Designing a nanobody against an Mth938 domain-containing protein

The target is an Mth938 domain-containing protein from Didymodactylos carnosus.

Target sequence: MDENADVRKKSPKINSISWGHMDVDGIGKGKDFKLYPGGASEWDWNVSNTKHTPGIQLMDVEELIRHESEYIVLSKGMKNQLEISKEVREHLENVKGSSSIKEYYIKTTEEAVEIYNKLANGNKRVGALIHSTC

Starting nanobody, numbered sequentially along the chain: EVQLVESGGGQVETGGSLRLSCQASGSISSLLYMAWFRQRPGKEREFVATIFISDDYPTYGSSVKGRFTISRDNAKSTVYLQMNSLKPEDTAVYYCYAISRSGISWGQGTQVTVSS

Modelled complex:
Amino acid sequence: MDENADVRKKSPKINSISWGHMDVDGIGKGKDFKLYPGGASEWDWNVSNTKHTPGIQLMDVEELIRHESEYIVLSKGMKNQLEISKEVREHLENVKGSSSIKEYYIKTTEEAVEIYNKLANGNKRVGALIHSTC
Amino acid sequence: EVQLVESGGGQVETGGSLRLSCQASGSISSLLYMAWFRQRPGKEREFVATIFISDDYPTYGSSVKGRFTISRDNAKSTVYLQMNSLKPEDTAVYYCYAISRSGISWGQGTQVTVSS
């Protein structure tokens, strides 16, 4: 039997977080990350035209869903300044409890990292948008 | 804005097949993905299938996996749901759903009735 056929893609651990700095295990360092089963990438707000208001955009969340995240964690920033757009809230409610999305969380960044790491360490397919400043 | 129009609903016997279509129009260049949801009598609306516009990658709800197939015809801006081995519990209003950079769009719904 091929042992690799039994291994689920893992969501990477966040090794550390502080104001403006995040270290993602096996990936690298940066300020803002999209994390998901199998990897992480830099979260560039210019690509999605994300701003603190009205907040996280549908395009930001799409990548987490595409990587088959079953749990989604959205951070509001260290100072709670990052909003979640109305469309994202509506979309997450539309898909919550389905076979693809089991649950989502909207938290301050420190709480978001704690929840993300707990789920990732428990081998859950968790995705996250983590913003390490305001 | 993206507008969605469903077609292909109807009545079919248990074990039969139907193919639903959803044609998208308007600001379709900004589409991220399209999906099908359904609402069975007395139940909440539930996810059925998704197709990602960039590469036609599909995902399915557990109750329909292996029986339903989602696909897309980019030239016609149309998404299809091929429903095979239909059961009475597949009876529902089926809704087309789209996510674009600017928002969410729903179709009007099309009734599928599977008789025993």
């Amino acid at each position: 039997m091929d042992e690799n056929a039994d291994v689920r893609k893992k969501s990477p651990k966040i090794n550390s977080i502080s104001w403006g700095h995040m270290d993602v295990d096996g990936i690298g360092k940066g300020k803002d990350f999209k994390l998901y089963p199998g990897g992480a990438s830099e979260w560039d707000w210019n690509v999605s035209n994300t701003k603190h208001t009205p907040g996280i955009q549908l395009m930001d969340v799409e990548e987490l869903i595409r990587h088959e995240s079953e749990y989604i964690v959205l951070s509001k920033g260290m100072k709670n300044q990052l909003e979640i757009s109305k469309e994202v809230r509506e979309h997450l409610e539309n898909v919550k409890g389905s076979s693809s999305i089991k649950e989502y969380y909207i938290k301050t960044t420190e709480e978001a990292v704690e929840i993300y790491n707990k789920l990732a360490n428990g081998n859950k397919r968790v995705g996250a948008l983590i913003h390490s400043t305001c | 804005e993206v507008q969605l129009v469903e077609s292909g609903g109807g009545q079919v016997e248990t074990g039969g097949s139907l193919r639903l279509s959803c044609q998208a129009s308007g600001s379709i260049s900004s589409l991220l993905y399209m999906a099908w949801f359904r609402q069975r009598p007395g139940k909440e609306r539930e996810f059925v299938a998704t197709i990602f516009i960039s590469d036609d990658y599909p995902t399915y709800g557990s109750s329909v996996k292996g029986r339903f197939t989602i696909s897309r015809d980019n030239a016609k801006s149309t998404v299809y749901l091929q429903m095979n081995s239909l059961k009475p519990e597949d009876t529902a209003v089926y809704y087309c759903y789209a996510i674009s950079r600017s928002g969410i769009s729903w179709g009007q719904g099309t009734q599928v009735t599977v008789s025993s």

All structures and binding outcomes here are computed predictions, with no affinity measurements behind them.

1. What does Y57E+I99H, in CDR2 and CDR3, do to the starting design? Predicted affinity decreases sharply. Binder Y57 originally hydrogen-bonds to target E68, while binder I99 rests against target L58 and H91. The mutant cannot be placed reliably, perhaps because glutamate repels target E68 or histidine is too polar beside the leucine.

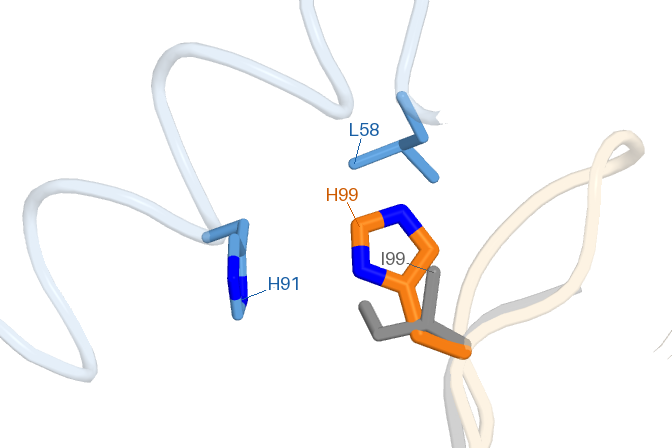
I99H overlaid on the earlier pose near target L58 and H91, with the old side chain gray, the new one orange and target residues blue. The close-ups each come from a single predicted structure, whose polar contacts are dashed; the description keeps to bonds found in a majority of the models.

2. How does Y33H+F52Y, in CDR1 and CDR2, fare? It brings a large decrease in predicted affinity. Binder Y33 hydrogen-bonds to target H91, and binder F52 lies across target E62, I65 and R66. Both replacements stay aromatic but change size and polarity; without a dependable model of the complex, neither can be singled out.

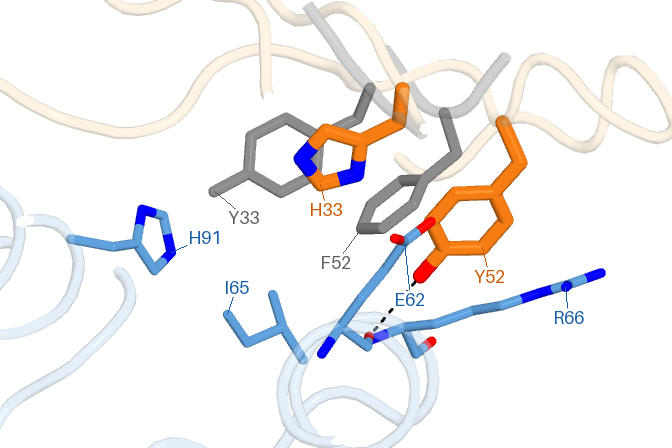
Y33H+F52Y with target E62, I65, R66 and H91.

3. What follows from Y97S+I104H in CDR3? Predicted affinity decreases greatly, and the binding arrangement becomes uncertain. Binder Y97 hydrogen-bonds to target H91 and N94, and binder I104 sits against target E90 and H91. Serine probably lacks tyrosine's reach, while histidine replaces a nonpolar surface with a polar one.

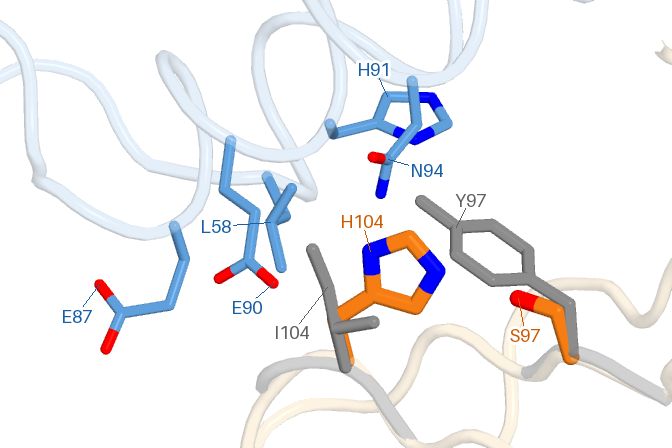
Y97S+I104H overlaid on the earlier pose, with target L58, E87, E90, H91 and N94.

4. Does L32M+R101W, in CDR1 and CDR3, make a difference? Predicted affinity decreases. Methionine keeps leucine's contact with target M59 and adds L58, but tryptophan only grazes M59 and loses arginine's hydrogen bond to the target V47 backbone. Elsewhere, binder F37 meets target V95, and binder Y57 trades its bond to target E68 for contact with R66. The lost hydrogen bonds may outweigh the added packing.

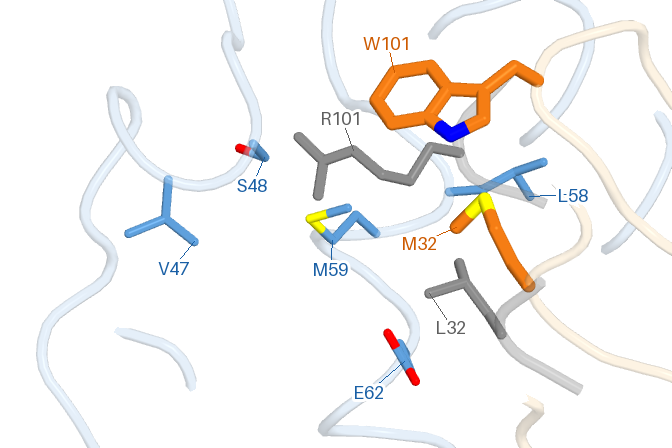
L32M+R101W with target V47, S48, L58, M59 and E62.

5. What happens with L32K+Y97S? Predicted affinity decreases steeply, with no trustworthy placement of the binder. Lysine puts a charge where binder L32 meets nonpolar target M59. Serine again removes the tyrosine that bonds to target H91 and N94, casting suspicion on Y97S without isolating it.

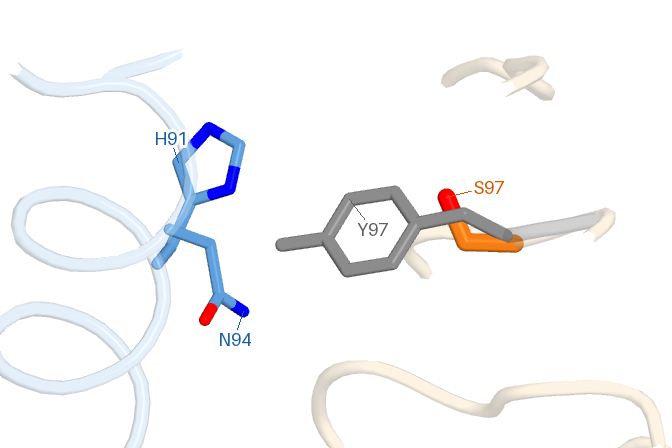
Y97S overlaid on the earlier pose, with target H91 and N94.

6. How does M34V+G103D, in CDR1 and CDR3, compare? Predicted affinity increases greatly, and this mutant replaces the start as the best design so far. Binder residue 34 has no consistent target contact before or after. Binder G103 skims target L58 and E87, and aspartate skims only L58. These contacts do not explain the gain.

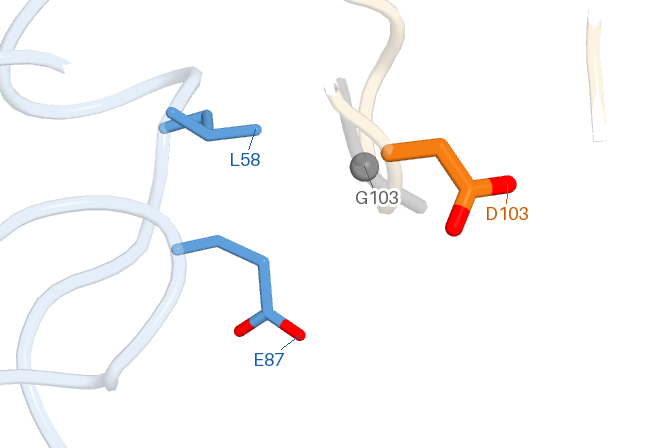
G103D with target L58 and E87.

7. What does adding Y97L+I99Y do? The result is a large decrease in predicted affinity and an unresolved binding mode. Leucine's side chain cannot reproduce the hydrogen bonds from binder Y97 to target H91 and N94. Tyrosine at binder position 99 may also crowd target L58 and H91, which accommodate isoleucine.

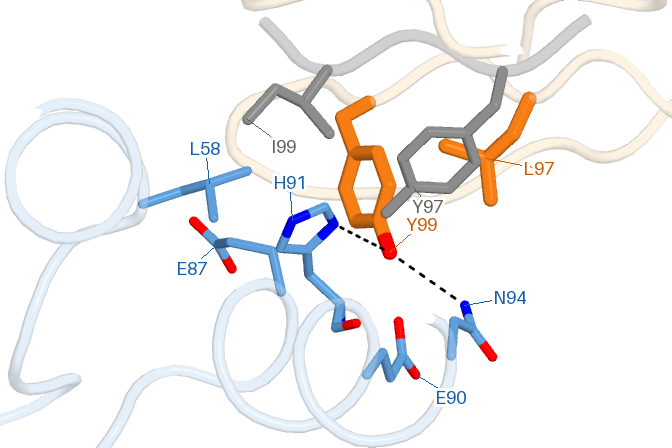
Y97L+I99Y with target L58, E87, E90, H91 and N94.

8. What about Y97R+I99F at the same positions? Predicted affinity again decreases sharply, and no reliable complex emerges. Arginine can donate hydrogen bonds but lacks the ring that lies against target H91 and N94. Phenylalanine, like tyrosine, may be too bulky beside target L58.

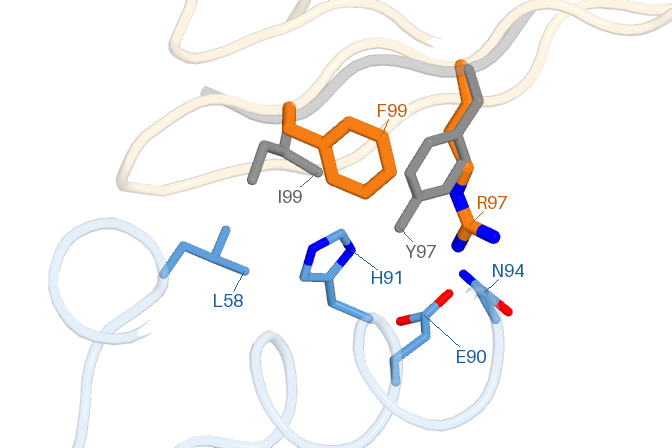
Y97R+I99F overlaid on the earlier pose, with target L58, E90, H91 and N94.

9. How does the design respond to L32W+I104H? Its predicted affinity decreases greatly. Binder L32 contacts target L58 and M59, while binder I104 lies along target E87, E90 and H91. Rigid rings may fit these helical surfaces less well, although the mutant's placement is too uncertain to tell.

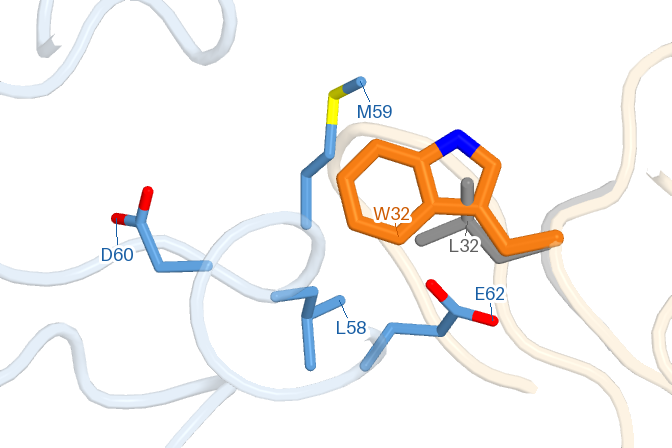
L32W overlaid on the earlier pose, with target L58, M59, D60 and E62.

10. What is the effect of S100R+S102I in CDR3? Predicted affinity decreases steeply. Before and after, both positions only brush target L58, with residue 102 also near target E87. Binder R101 even gains packing and a backbone hydrogen bond at target S48, so the contacts leave the loss unexplained.

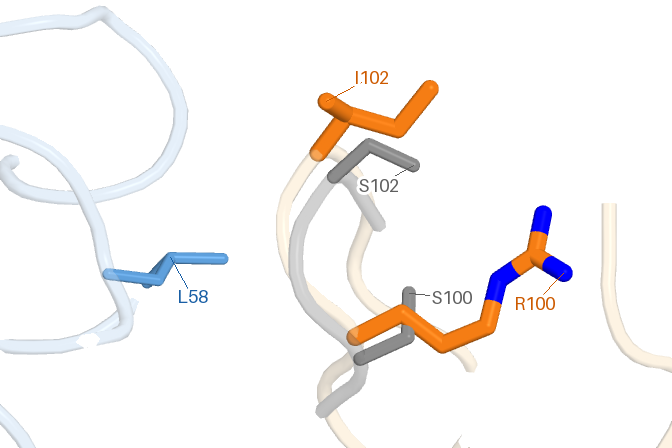
S100R+S102I with target L58.

11. Where does L32N+F52M lead? Predicted affinity stays about the same, and the mutations are not kept. The binder sits differently: its N32 gives up target L58, retains M59 and hydrogen-bonds to the V47 backbone. Binder M52 meets target M59 instead of E62, I65 and R66. The new arrangement may compensate for the lost packing.

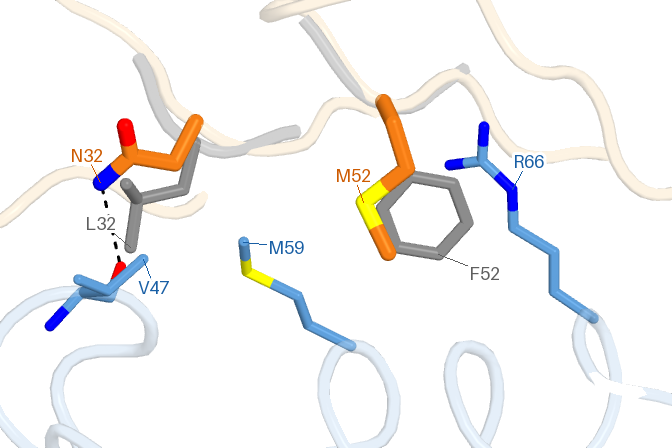
L32N+F52M with target V47, M59 and R66, the old binder overlaid on the new pose.

12. Does I99V+S102G change anything? Predicted affinity is essentially unchanged, so the best design so far stands. Valine retains target L58 but no longer reaches H91, and binder I104 shifts from target E87 to L58. Glycine remains as peripheral as serine. A smaller nonpolar residue seems tolerable at binder position 99.

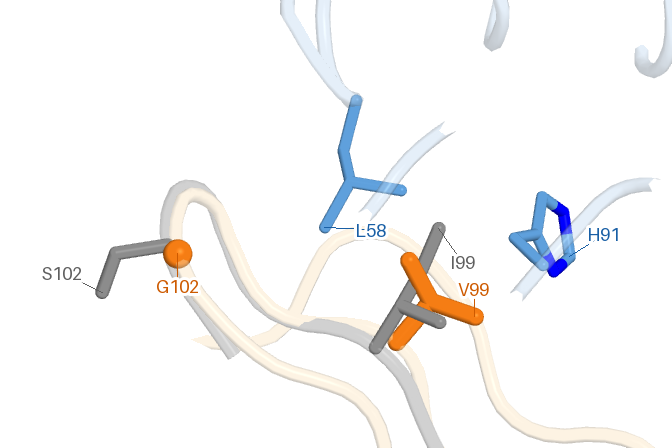
I99V+S102G with target L58 and H91.

13. What comes of L32Y+R101Y? There is a large decrease in predicted affinity. Binder Y32 loses leucine's hold on target L58 and M59. Binder Y101 only grazes target L58 and, like tryptophan earlier, lacks the hydrogen bond to the target V47 backbone. Arginine's long, flexible donor side chain may suit that bond better.

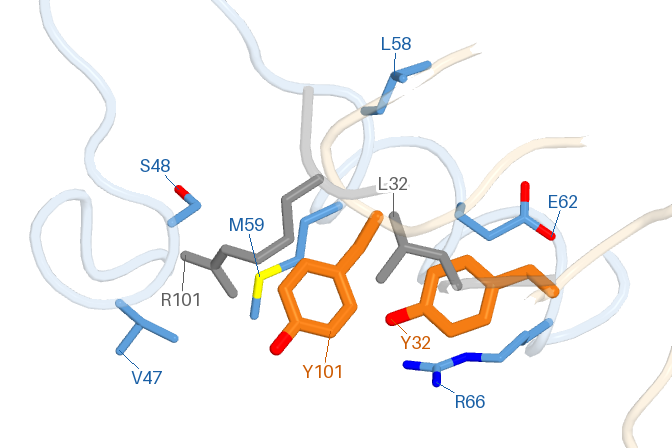
L32Y+R101Y with target V47, S48, L58, M59, E62 and R66.

14. How does S102G+D103E fare? Predicted affinity decreases. Glycine keeps serine's faint contact with target L58 and E87, while glutamate brushes both, where aspartate brushes only L58. Bringing an acid toward target E87 could be unfavorable, but such marginal contacts offer little explanation.

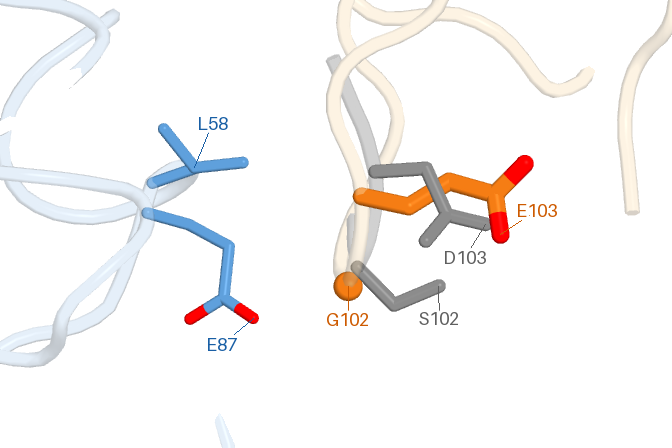
S102G+D103E with target L58 and E87.

15. What happens with Y57F+I99V? Predicted affinity increases, and both mutations join the best design so far. Without the hydroxyl, binder F57 loses the hydrogen bond to target E68 and leans against R66, plausibly a favorable pairing of ring and arginine. Valine again keeps target L58 and releases H91, while binder I104 moves from target E87 to L58. Neither mutation is tested alone, so either could supply the gain.

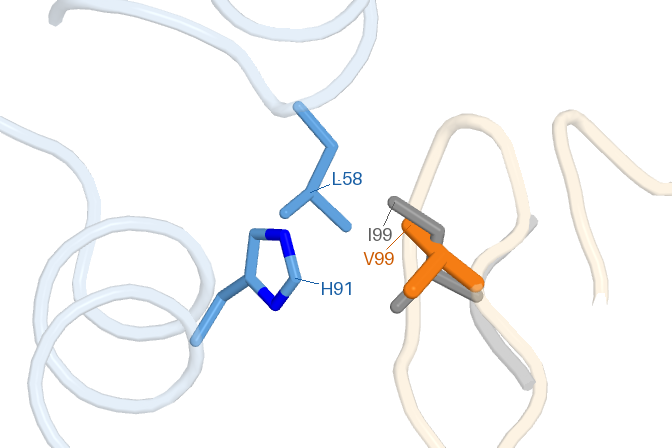
I99V with target L58 and H91.

16. What does Y33D+S100W do? Predicted affinity decreases sharply. Binder Y33 contacts target E62, I65 and H91 and hydrogen-bonds to H91; aspartate instead puts a negative charge near E62, suggesting repulsion. Tryptophan, like serine, hardly reaches target L58. Target E62 also loses contact with binder L32 and gains it with binder V99.

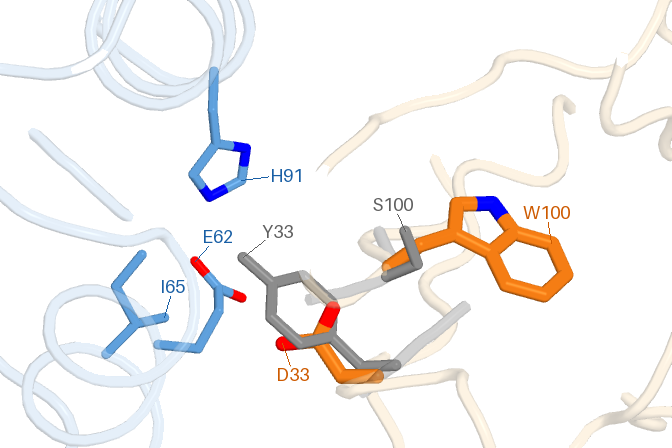
Y33D+S100W with target E62, I65 and H91.

17. How does L32G+F52L compare? Predicted affinity decreases greatly, and the binder has no dependable position. Glycine removes the side chain covering target L58, M59 and E62, while leucine replaces the ring spanning target E62, I65 and R66. Together they may leave too little surface against this helix.

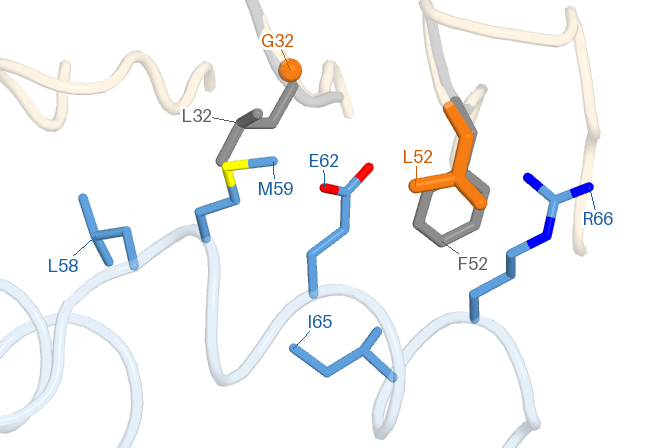
L32G+F52L overlaid on the earlier pose, with target L58, M59, E62, I65 and R66.

18. What follows from Y33A+D103G? Predicted affinity increases, and both mutations are kept. Alanine still touches target E62 but gives up I65 and H91, so tyrosine's hydrogen bond appears dispensable. The restored glycine skims target E87 as well as L58, and binder F47 loses contact with target S100. Less bulk or less negative charge near an acidic surface might help, but the effects cannot be separated.

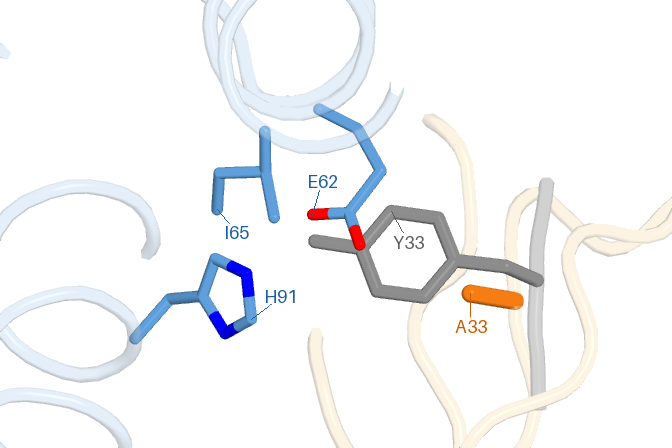
Y33A with target E62, I65 and H91.

The best design overall carries Y33A+M34V+Y57F+I99V. Its interface is modelled with confidence, and its predicted affinity is far higher than at the start.

Final sequence: EVQLVESGGGQVETGGSLRLSCQASGSISSLLAVAWFRQRPGKEREFVATIFISDDFPTYGSSVKGRFTISRDNAKSTVYLQMNSLKPEDTAVYYCYAVSRSGISWGQGTQVTVSS

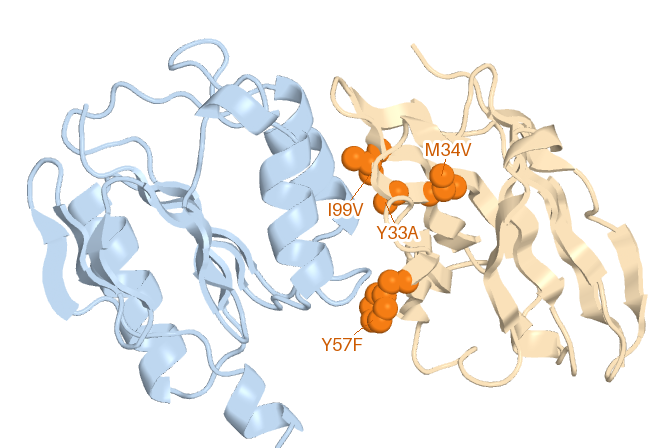
The final complex, with the target pale blue, the binder pale orange and the side chains of Y33A+M34V+Y57F+I99V as orange spheres.

Against this target, the predictions favor aliphatic side chains around target L58 and M59, supplied by binder L32, V99 and I104. They favor a tyrosine at binder position 97 to pack and hydrogen-bond with target H91 and N94, and an arginine at binder position 101 to reach the target V47 backbone. Target R66 is met by the rings of binder F52 and F57 and a salt bridge from binder D55. In the framework, binder F47 rests against target S98 and S99, and binder W106 against target N94. Alanine suffices at binder position 33, and valine at 34 is retained without a clear contact role.

The predictions disfavor designs that replace binder Y97, put rings at binder positions 32, 99, 101 or 104, or set an acid beside target E62. Each of these cautions rests on paired mutations, so the share of any single change remains an inference.